The target was a bacterial polymerase beta nucleotidyltransferase domain-containing protein.

Target sequence: MNKIYAEHEISGIVGPILKAYDVNRAWLFGSYARGDASEESDIDLRIEGGQIKGMFGLGRLYDELTSALKKPVDLVTTEALSHKANVHRVSRFRSNIEEEEKLIYEKQEY

Starting minibinder sequence: GEEEIAEILLEIMKKENLDDDEILERVKKVLEKRKIDPDESLEDIYYMVRYLSSLQRRHGDYIYIFLDDD

Backbone model:
Amino acid sequence: MNKIYAEHEISGIVGPILKAYDVNRAWLFGSYARGDASEESDIDLRIEGGQIKGMFGLGRLYDELTSALKKPVDLVTTEALSHKANVHRVSRFRSNIEEEEKLIYEKQEY
Amino acid sequence: GEEEIAEILLEIMKKENLDDDEILERVKKVLEKRKIDPDESLEDIYYMVRYLSSLQRRHGDYIYIFLDDD
């Protein structure tokens, strides 16, 4: 799909999906967070928390997000970026995300 | 468990430009040969294949999710 989403459109689409997985927070990063996305840009999302059962659960979530947005999604988790096995390998990637990220979803309690 | 399946996937994905269905078939063969009986459905394994291949394409070996479950 050759659409460039506005931030609020992304929030509106992913919100119900993330809520169904009980995700705590989600951020945009990359070109959508910087405001320089093109029609070919992936949607870059970092998520935190949730009732996600390992890699199989992430696979289902990835499929739902990709299908709903009709664009490639780069889905990463805070937990993976902080994991011992990854932490030394991803320091530049983490720094870039931390500089540019924008919170677009946060779980609400009633 | 999931870590074993992830390792098998990584080995397979190092080879050629296989599509996701080919990768899934090779994972099934390796699991059968090694007598690993996963609890997860084939559908769940397929979703995992798709997600991990997307991470490999975007990040290489850096952003794999390690499942350290109790």

All structures were computed, and the effect of each mutation was inferred from the predicted interface rather than measured.

## Round 1

Model output for D44E, Y51I, I63M and Y64K: greatly impaired binding, with no reliable placement on the target. Binder Tyr51 had lain against target Leu58, Gly59, Tyr62 and Leu75, hydrogen-bonding to the Leu75 backbone. Isoleucine has neither its ring nor its hydroxyl, making it a plausible cause, though unproven among four mutations.

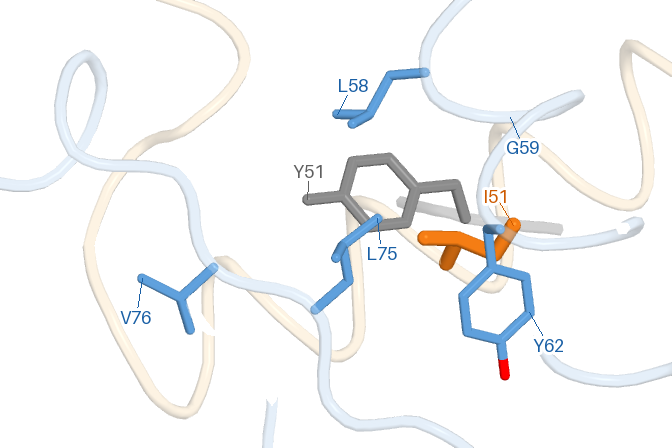
Y51I beside target Leu58, Gly59, Tyr62 and Leu75, with the old side chain gray, the new one orange and target residues blue. Here and below, any dashes link polar atoms that lie close in one sampled model; the text follows the consensus of the predictions, so the two can differ.

## Round 2

Summary for M48A: a predicted improvement, and the new running best. Like the methionine, binder Ala48 touched target Met55 and Phe56, although binder Asp44 lost contact with Phe56. The smaller side chain may have let the binder's third helix settle more comfortably against this hydrophobic pair.

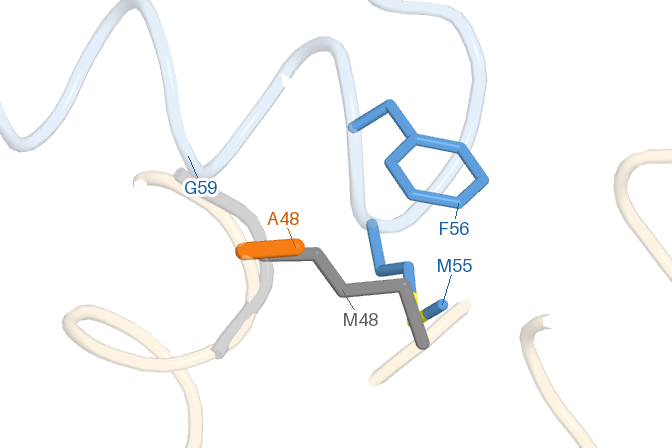
M48A beside target Met55, Phe56 and Gly59.

## Round 3

Per the prediction, D68E appeared neutral and was not kept. Neither acid made a lasting contact with the target, and the charge stayed the same.

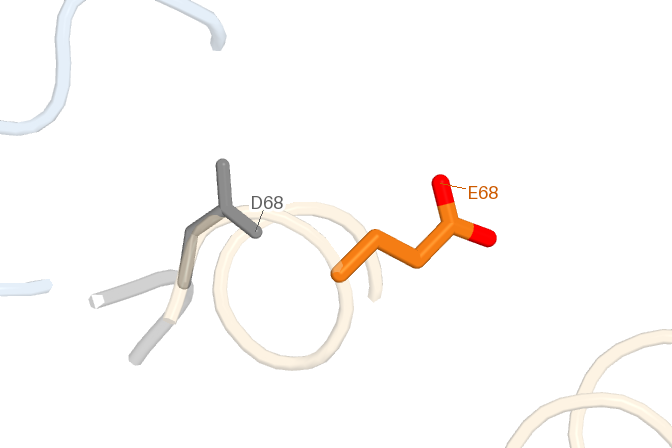
D68E, with the old binder overlaid on the new pose and no target residue near enough to draw.

## Round 4

Relative to the running best, E2M, E40V, R50D and Y64R made a far poorer predicted binder, with no dependable pose. Binder Glu2 and Glu40 had both touched target Phe56. Binder Arg50 only grazed target Tyr62 here, but had paired with target Asp63 in the starting design, so an aspartate might have been repelled. No single mutation could be blamed.

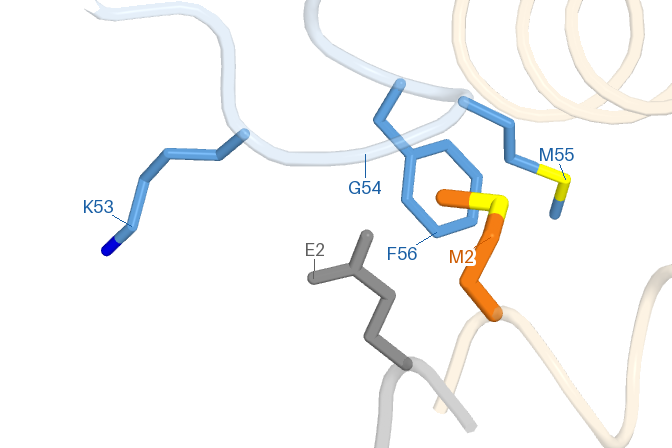
E2M near target Met55 and Phe56, with the variant overlaid on the earlier pose.

## Round 5

With F66I, the complex was predicted to be about as stable as before, and the running best stood. Binder Phe66 had only brushed target Met55, whereas isoleucine met target Glu79, Ala80 and His83. These new contacts brought no evident benefit.

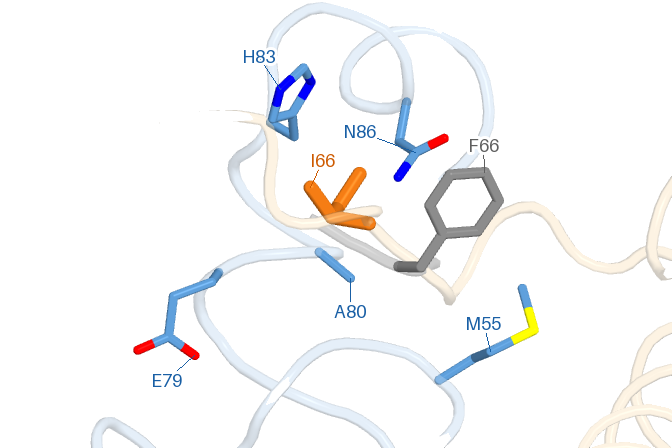
F66I among target Met55, Glu79, Ala80 and His83.

## Round 6

Model output for E40A, Y47L, Y51F and L52Q: impaired binding. Binder Ala40 still touched target Phe56, and Leu47 added target Arg60 to the tyrosine's contacts with Gly59 and Asp63. Binder Phe51 kept its neighbours but lost the hydrogen bond to target Leu75, while polar Gln52 gave up leucine's faint contact with target Met55. Either loss could have mattered.

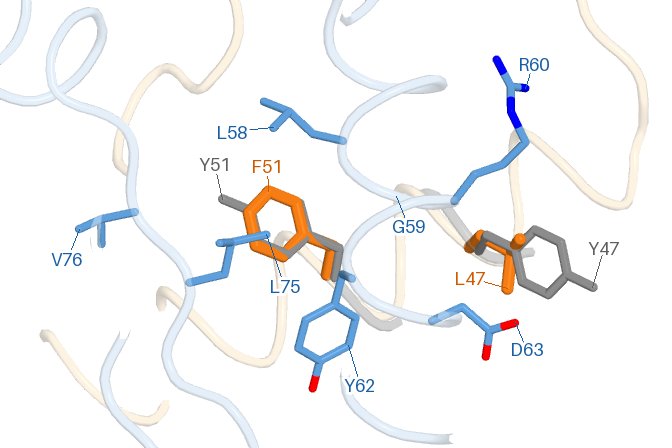
Y51F and Y47L beside target Leu58, Gly59, Arg60, Tyr62, Asp63 and Leu75.

## Round 7

Summary for R50M, Y51I and D68N: a large predicted setback, leaving the binding position uncertain. Binder Arg50 had been marginal and Asp68 out of contact, so suspicion fell again on Y51I. A short, branched side chain probably could not cover target Leu58, Tyr62 and Leu75 as a ring did.

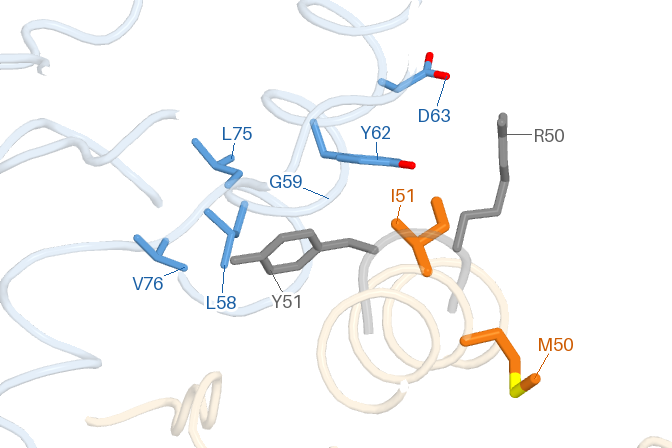
Y51I and R50M near target Leu58, Tyr62, Asp63 and Leu75.

## Round 8

Per the prediction, E2S, S54L, Y64R and F66E appeared to compromise binding severely, and no trustworthy pose emerged. Binder Ser54 had rested against target Tyr62, where leucine needed more room, and Glu66 put a charge in place of a ring that had skimmed target Met55. The effects could not be separated.

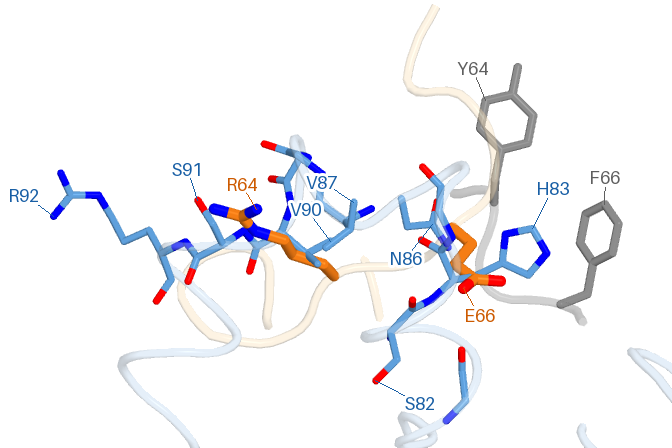
F66E and Y64R near target His83, Asn86, Arg89 and Val90, with the variant overlaid on the earlier pose.

## Round 9

Relative to the running best, E3K, Y47L, Y51F and D70N made a better predicted binder, and all four were carried forward. Binder Leu47 and Phe51 behaved as in round 6, so the lost hydrogen bond was dispensable here. Binder Lys3 made no lasting contact, and Asn70 just reached target His83. Elsewhere, binder Ile63 gained target Val90 and Phe93, and Ile65 gained target Leu58. The contrast with round 6 suggested that E40A or L52Q had hurt, that E3K or D70N had helped, or both.

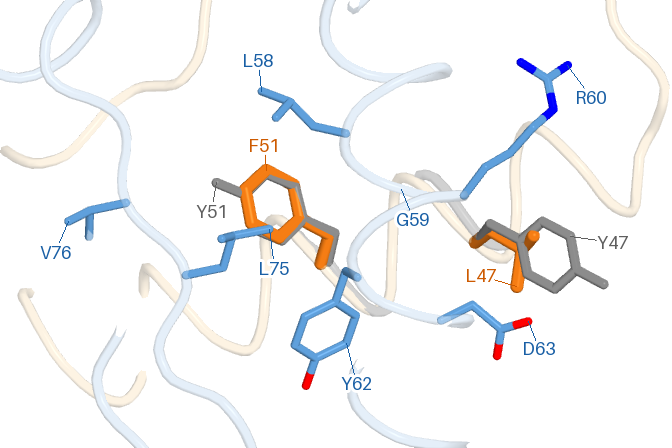
Y51F and Y47L with target Leu58, Gly59, Arg60, Tyr62, Asp63 and Leu75.

## Round 10

With S53K, Y62L and F66Y, the complex was predicted to be more stable, and this became the running best. Binder position 62 traded target Arg89 for Asn86 and Val90, while binder Asp61 formed a salt bridge with Arg89. Binder position 66 moved from target His83 to Leu58 and Ala80, its new hydroxyl hydrogen-bonding to Thr77. Position 53 stayed out of contact. Better hydrophobic fit and the new polar pairings may have shared the credit.

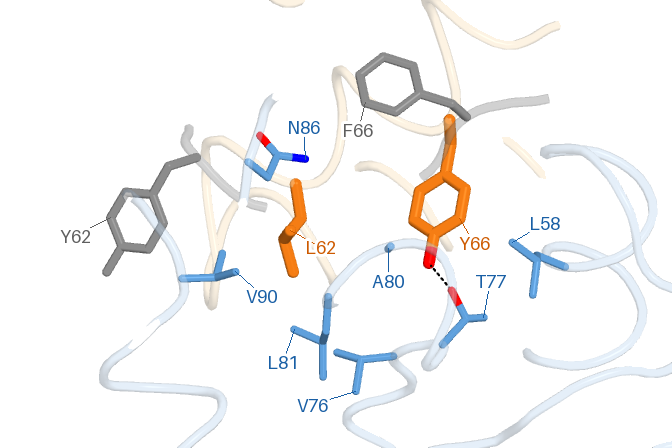
F66Y and Y62L among target Leu58, Thr77, Ala80, Asn86 and Val90.

## Round 11

Model output for L47M, F51L, H59P and Y66E: sharply impaired binding, without a credible pose. The mutations removed the binder's rings at positions 51 and 66, along with His59, which had touched target Phe93 and hydrogen-bonded to Asp74. Proline could also have disrupted the helix, so there were several likely causes.

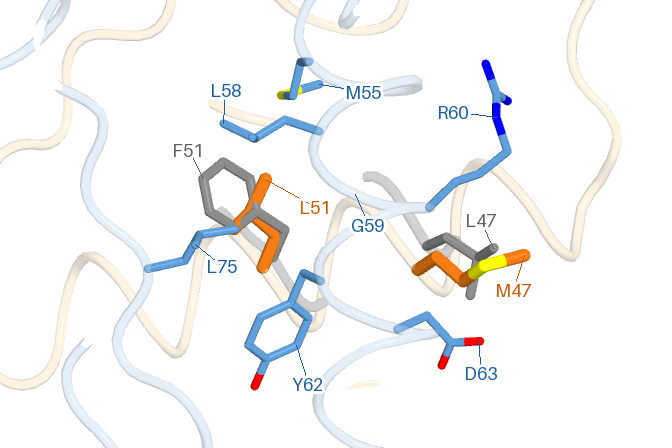
F51L and L47M near target Leu58, Gly59, Arg60, Tyr62 and Leu75.

## Round 12

Summary for S54L: a large predicted setback. Binder Leu54 still touched target Tyr62, but the binder lost the contacts of Ile5 with target Met55 and Ile65 with target His83, plus the Asp61 salt bridge. Such distant losses suggested that the extra bulk shifted the whole binder. This mutation might also have sufficed to explain round 8.

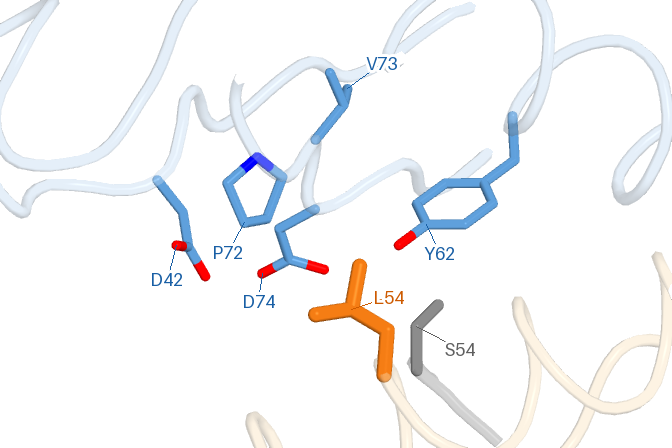
S54L near target Asp42, Tyr62, Pro72 and Asp74.

## Round 13

Per the prediction, L9V, A48M and I65A appeared to compromise binding badly. The shorter binder Val9 no longer reached target Met55, and binder Ile5 lost it too, while Met48 returned bulk beside target Met55 and Phe56. Binder Ala65 kept target Ala80 and His83 but lost Asn86. The damage could have come from either site.

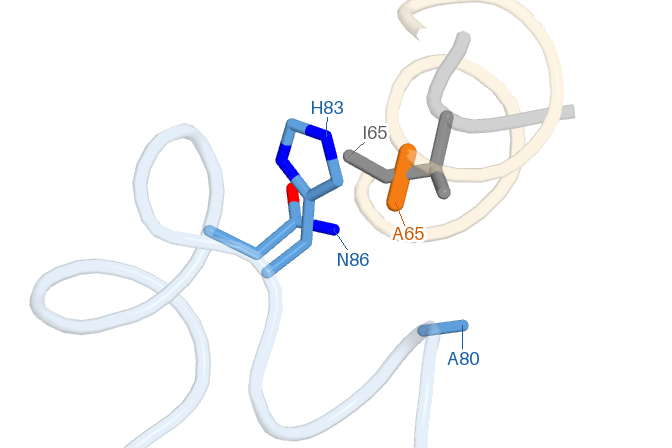
I65A beside target Ala80, His83 and Asn86.

## Round 14

Relative to the running best, I65A alone made an equivalent predicted binder and was not adopted. Contact with target Asn86 again disappeared, while binder Leu62 picked up target Leu81. This pointed to L9V, A48M or both as the trouble in round 13.

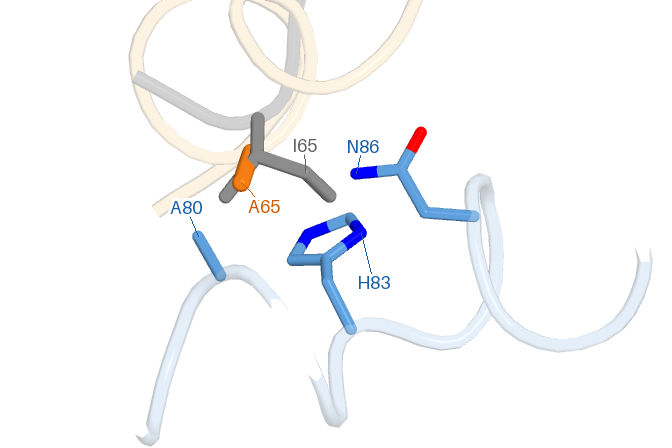
I65A with target Ala80, His83 and Asn86.

## Round 15

With I5L, A48I and L62R, the complex was predicted to be much less stable. Binder Leu5 and Ile48 still met target Met55 and Phe56, but binder Leu52 lost Met55, consistent with crowding at position 48. Binder Arg62 gave up target Asn86 and Val90 and merely grazed the like-charged Arg89. Both bulk and charge may have contributed.

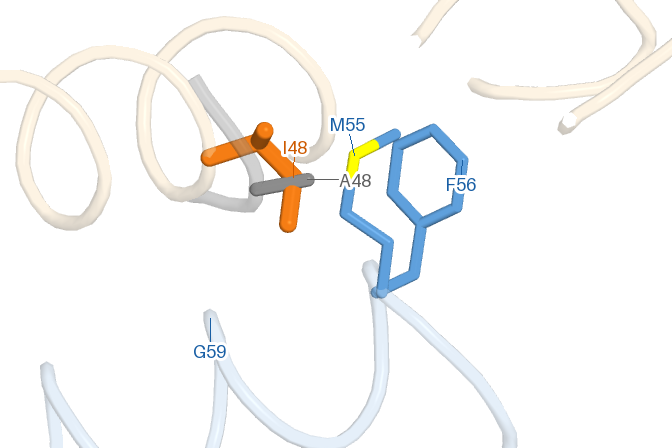
A48I beside target Met55, Phe56 and Gly59.

## Round 16

Model output for E2D, L47I, L62A and Y66F: impaired binding. Binder Asp2 kept target Phe56, but Ile47 lost target Arg60, and Ala62 made no lasting contact. Binder Phe66 shifted to target Val76, Ala80 and Leu81, with no hydroxyl for Thr77, and the Asp61 salt bridge disappeared. Much of round 10's new interface was undone, which probably contributed.

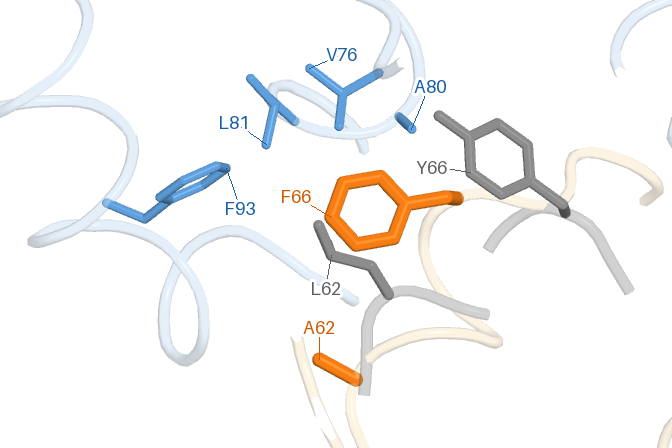
Y66F and L62A near target Val76, Ala80, Leu81 and Phe93, with the old binder overlaid on the new pose.

## Round 17

Summary for D61A, I65A and D69N: a neutral change in predicted binding, not carried forward. Binder Ala61 touched target Arg89 without a salt bridge, Ala65 lost target Asn86, and Asn69 dropped a hydrogen bond to target His83. These polar links seemed expendable, although new contacts from binder Leu62 to target Val76 and Leu81 may have compensated.

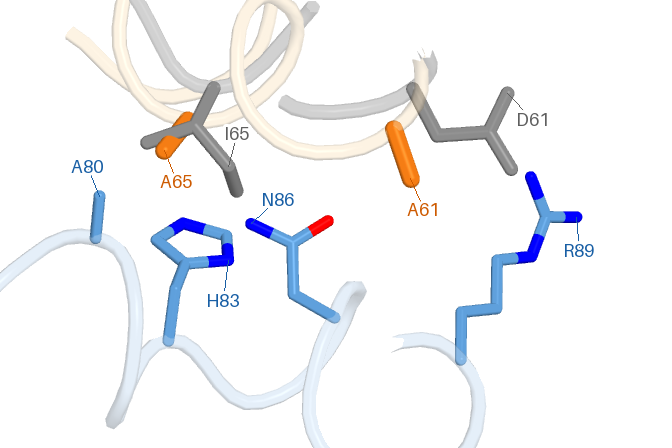
I65A and D61A near target Ala80, His83, Asn86 and Arg89.

## Round 18

Per the prediction, A48M alone appeared to compromise binding severely. Binder Met48 touched target Met55 and Phe56 as alanine had, but binder Ile5 and Leu9 both lost Met55, and Leu47 lost target Gly59. The longer side chain probably wedged its neighbours away from the target, in agreement with rounds 2, 13 and 15.

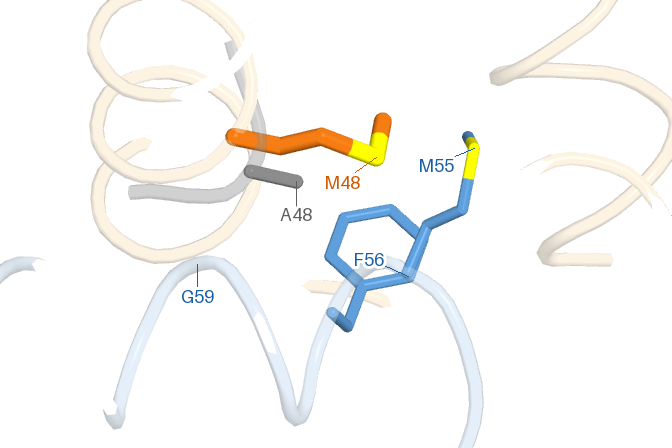
A48M beside target Met55, Phe56 and Gly59.

## Final design

The best design came from round 10 and carried E3K, Y47L, M48A, Y51F, S53K, Y62L, F66Y and D70N. It was predicted to bind far better than the starting design, with a confidently modelled interface.

Final sequence: GEKEIAEILLEIMKKENLDDDEILERVKKVLEKRKIDPDESLEDIYLAVRFLKSLQRRHGDLIYIYLDDN

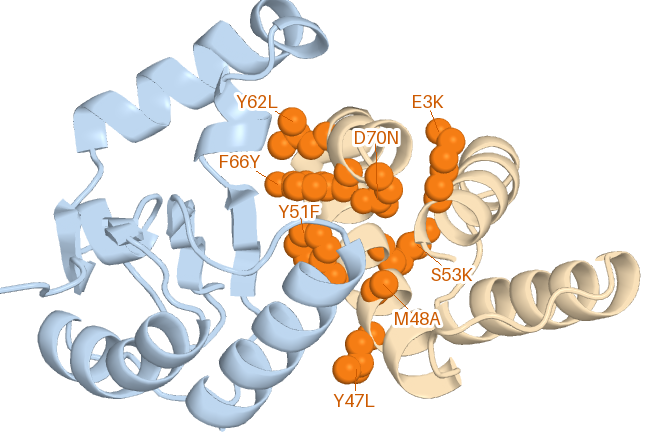
The final complex, with the target pale blue, the binder pale orange and side chains that differ from the start as orange spheres.

## What the predictions favored

The predictions favored a hydrophobic surround for target Met55 and Phe56, supplied by binder Ile5, Leu9, Ile45 and Leu52, with a small alanine at position 48. Binder position 54, facing target Tyr62, also did better small. These were the clearest lessons, since A48M and S54L each did great predicted harm alone.

At binder position 51, an aromatic ring suited target Leu58, Tyr62 and Leu75, and its hydroxyl was optional. Leucine at 47 fitted along target Gly59, Arg60 and Asp63. Further along, the best design set Leu62 against target Val90 and Tyr66 against target Leu58, Ala80 and Thr77, though neither was tested alone.

The final model also paired binder Asp44, Arg50 and Arg58 with target Arg60, Asp63 and Asp42, respectively, and binder His59 with target Asp74, but their individual worth was not established. Binder positions 61, 65, 68 and 69 tolerated the substitutions tried in the neutral rounds.

Above all, the predictions argued against bulk at binder positions 48 and 54. With less certainty, because the mutations came in groups, they also disfavored an aliphatic residue at 51, proline at 59, arginine or alanine at 62, and glutamate at 66.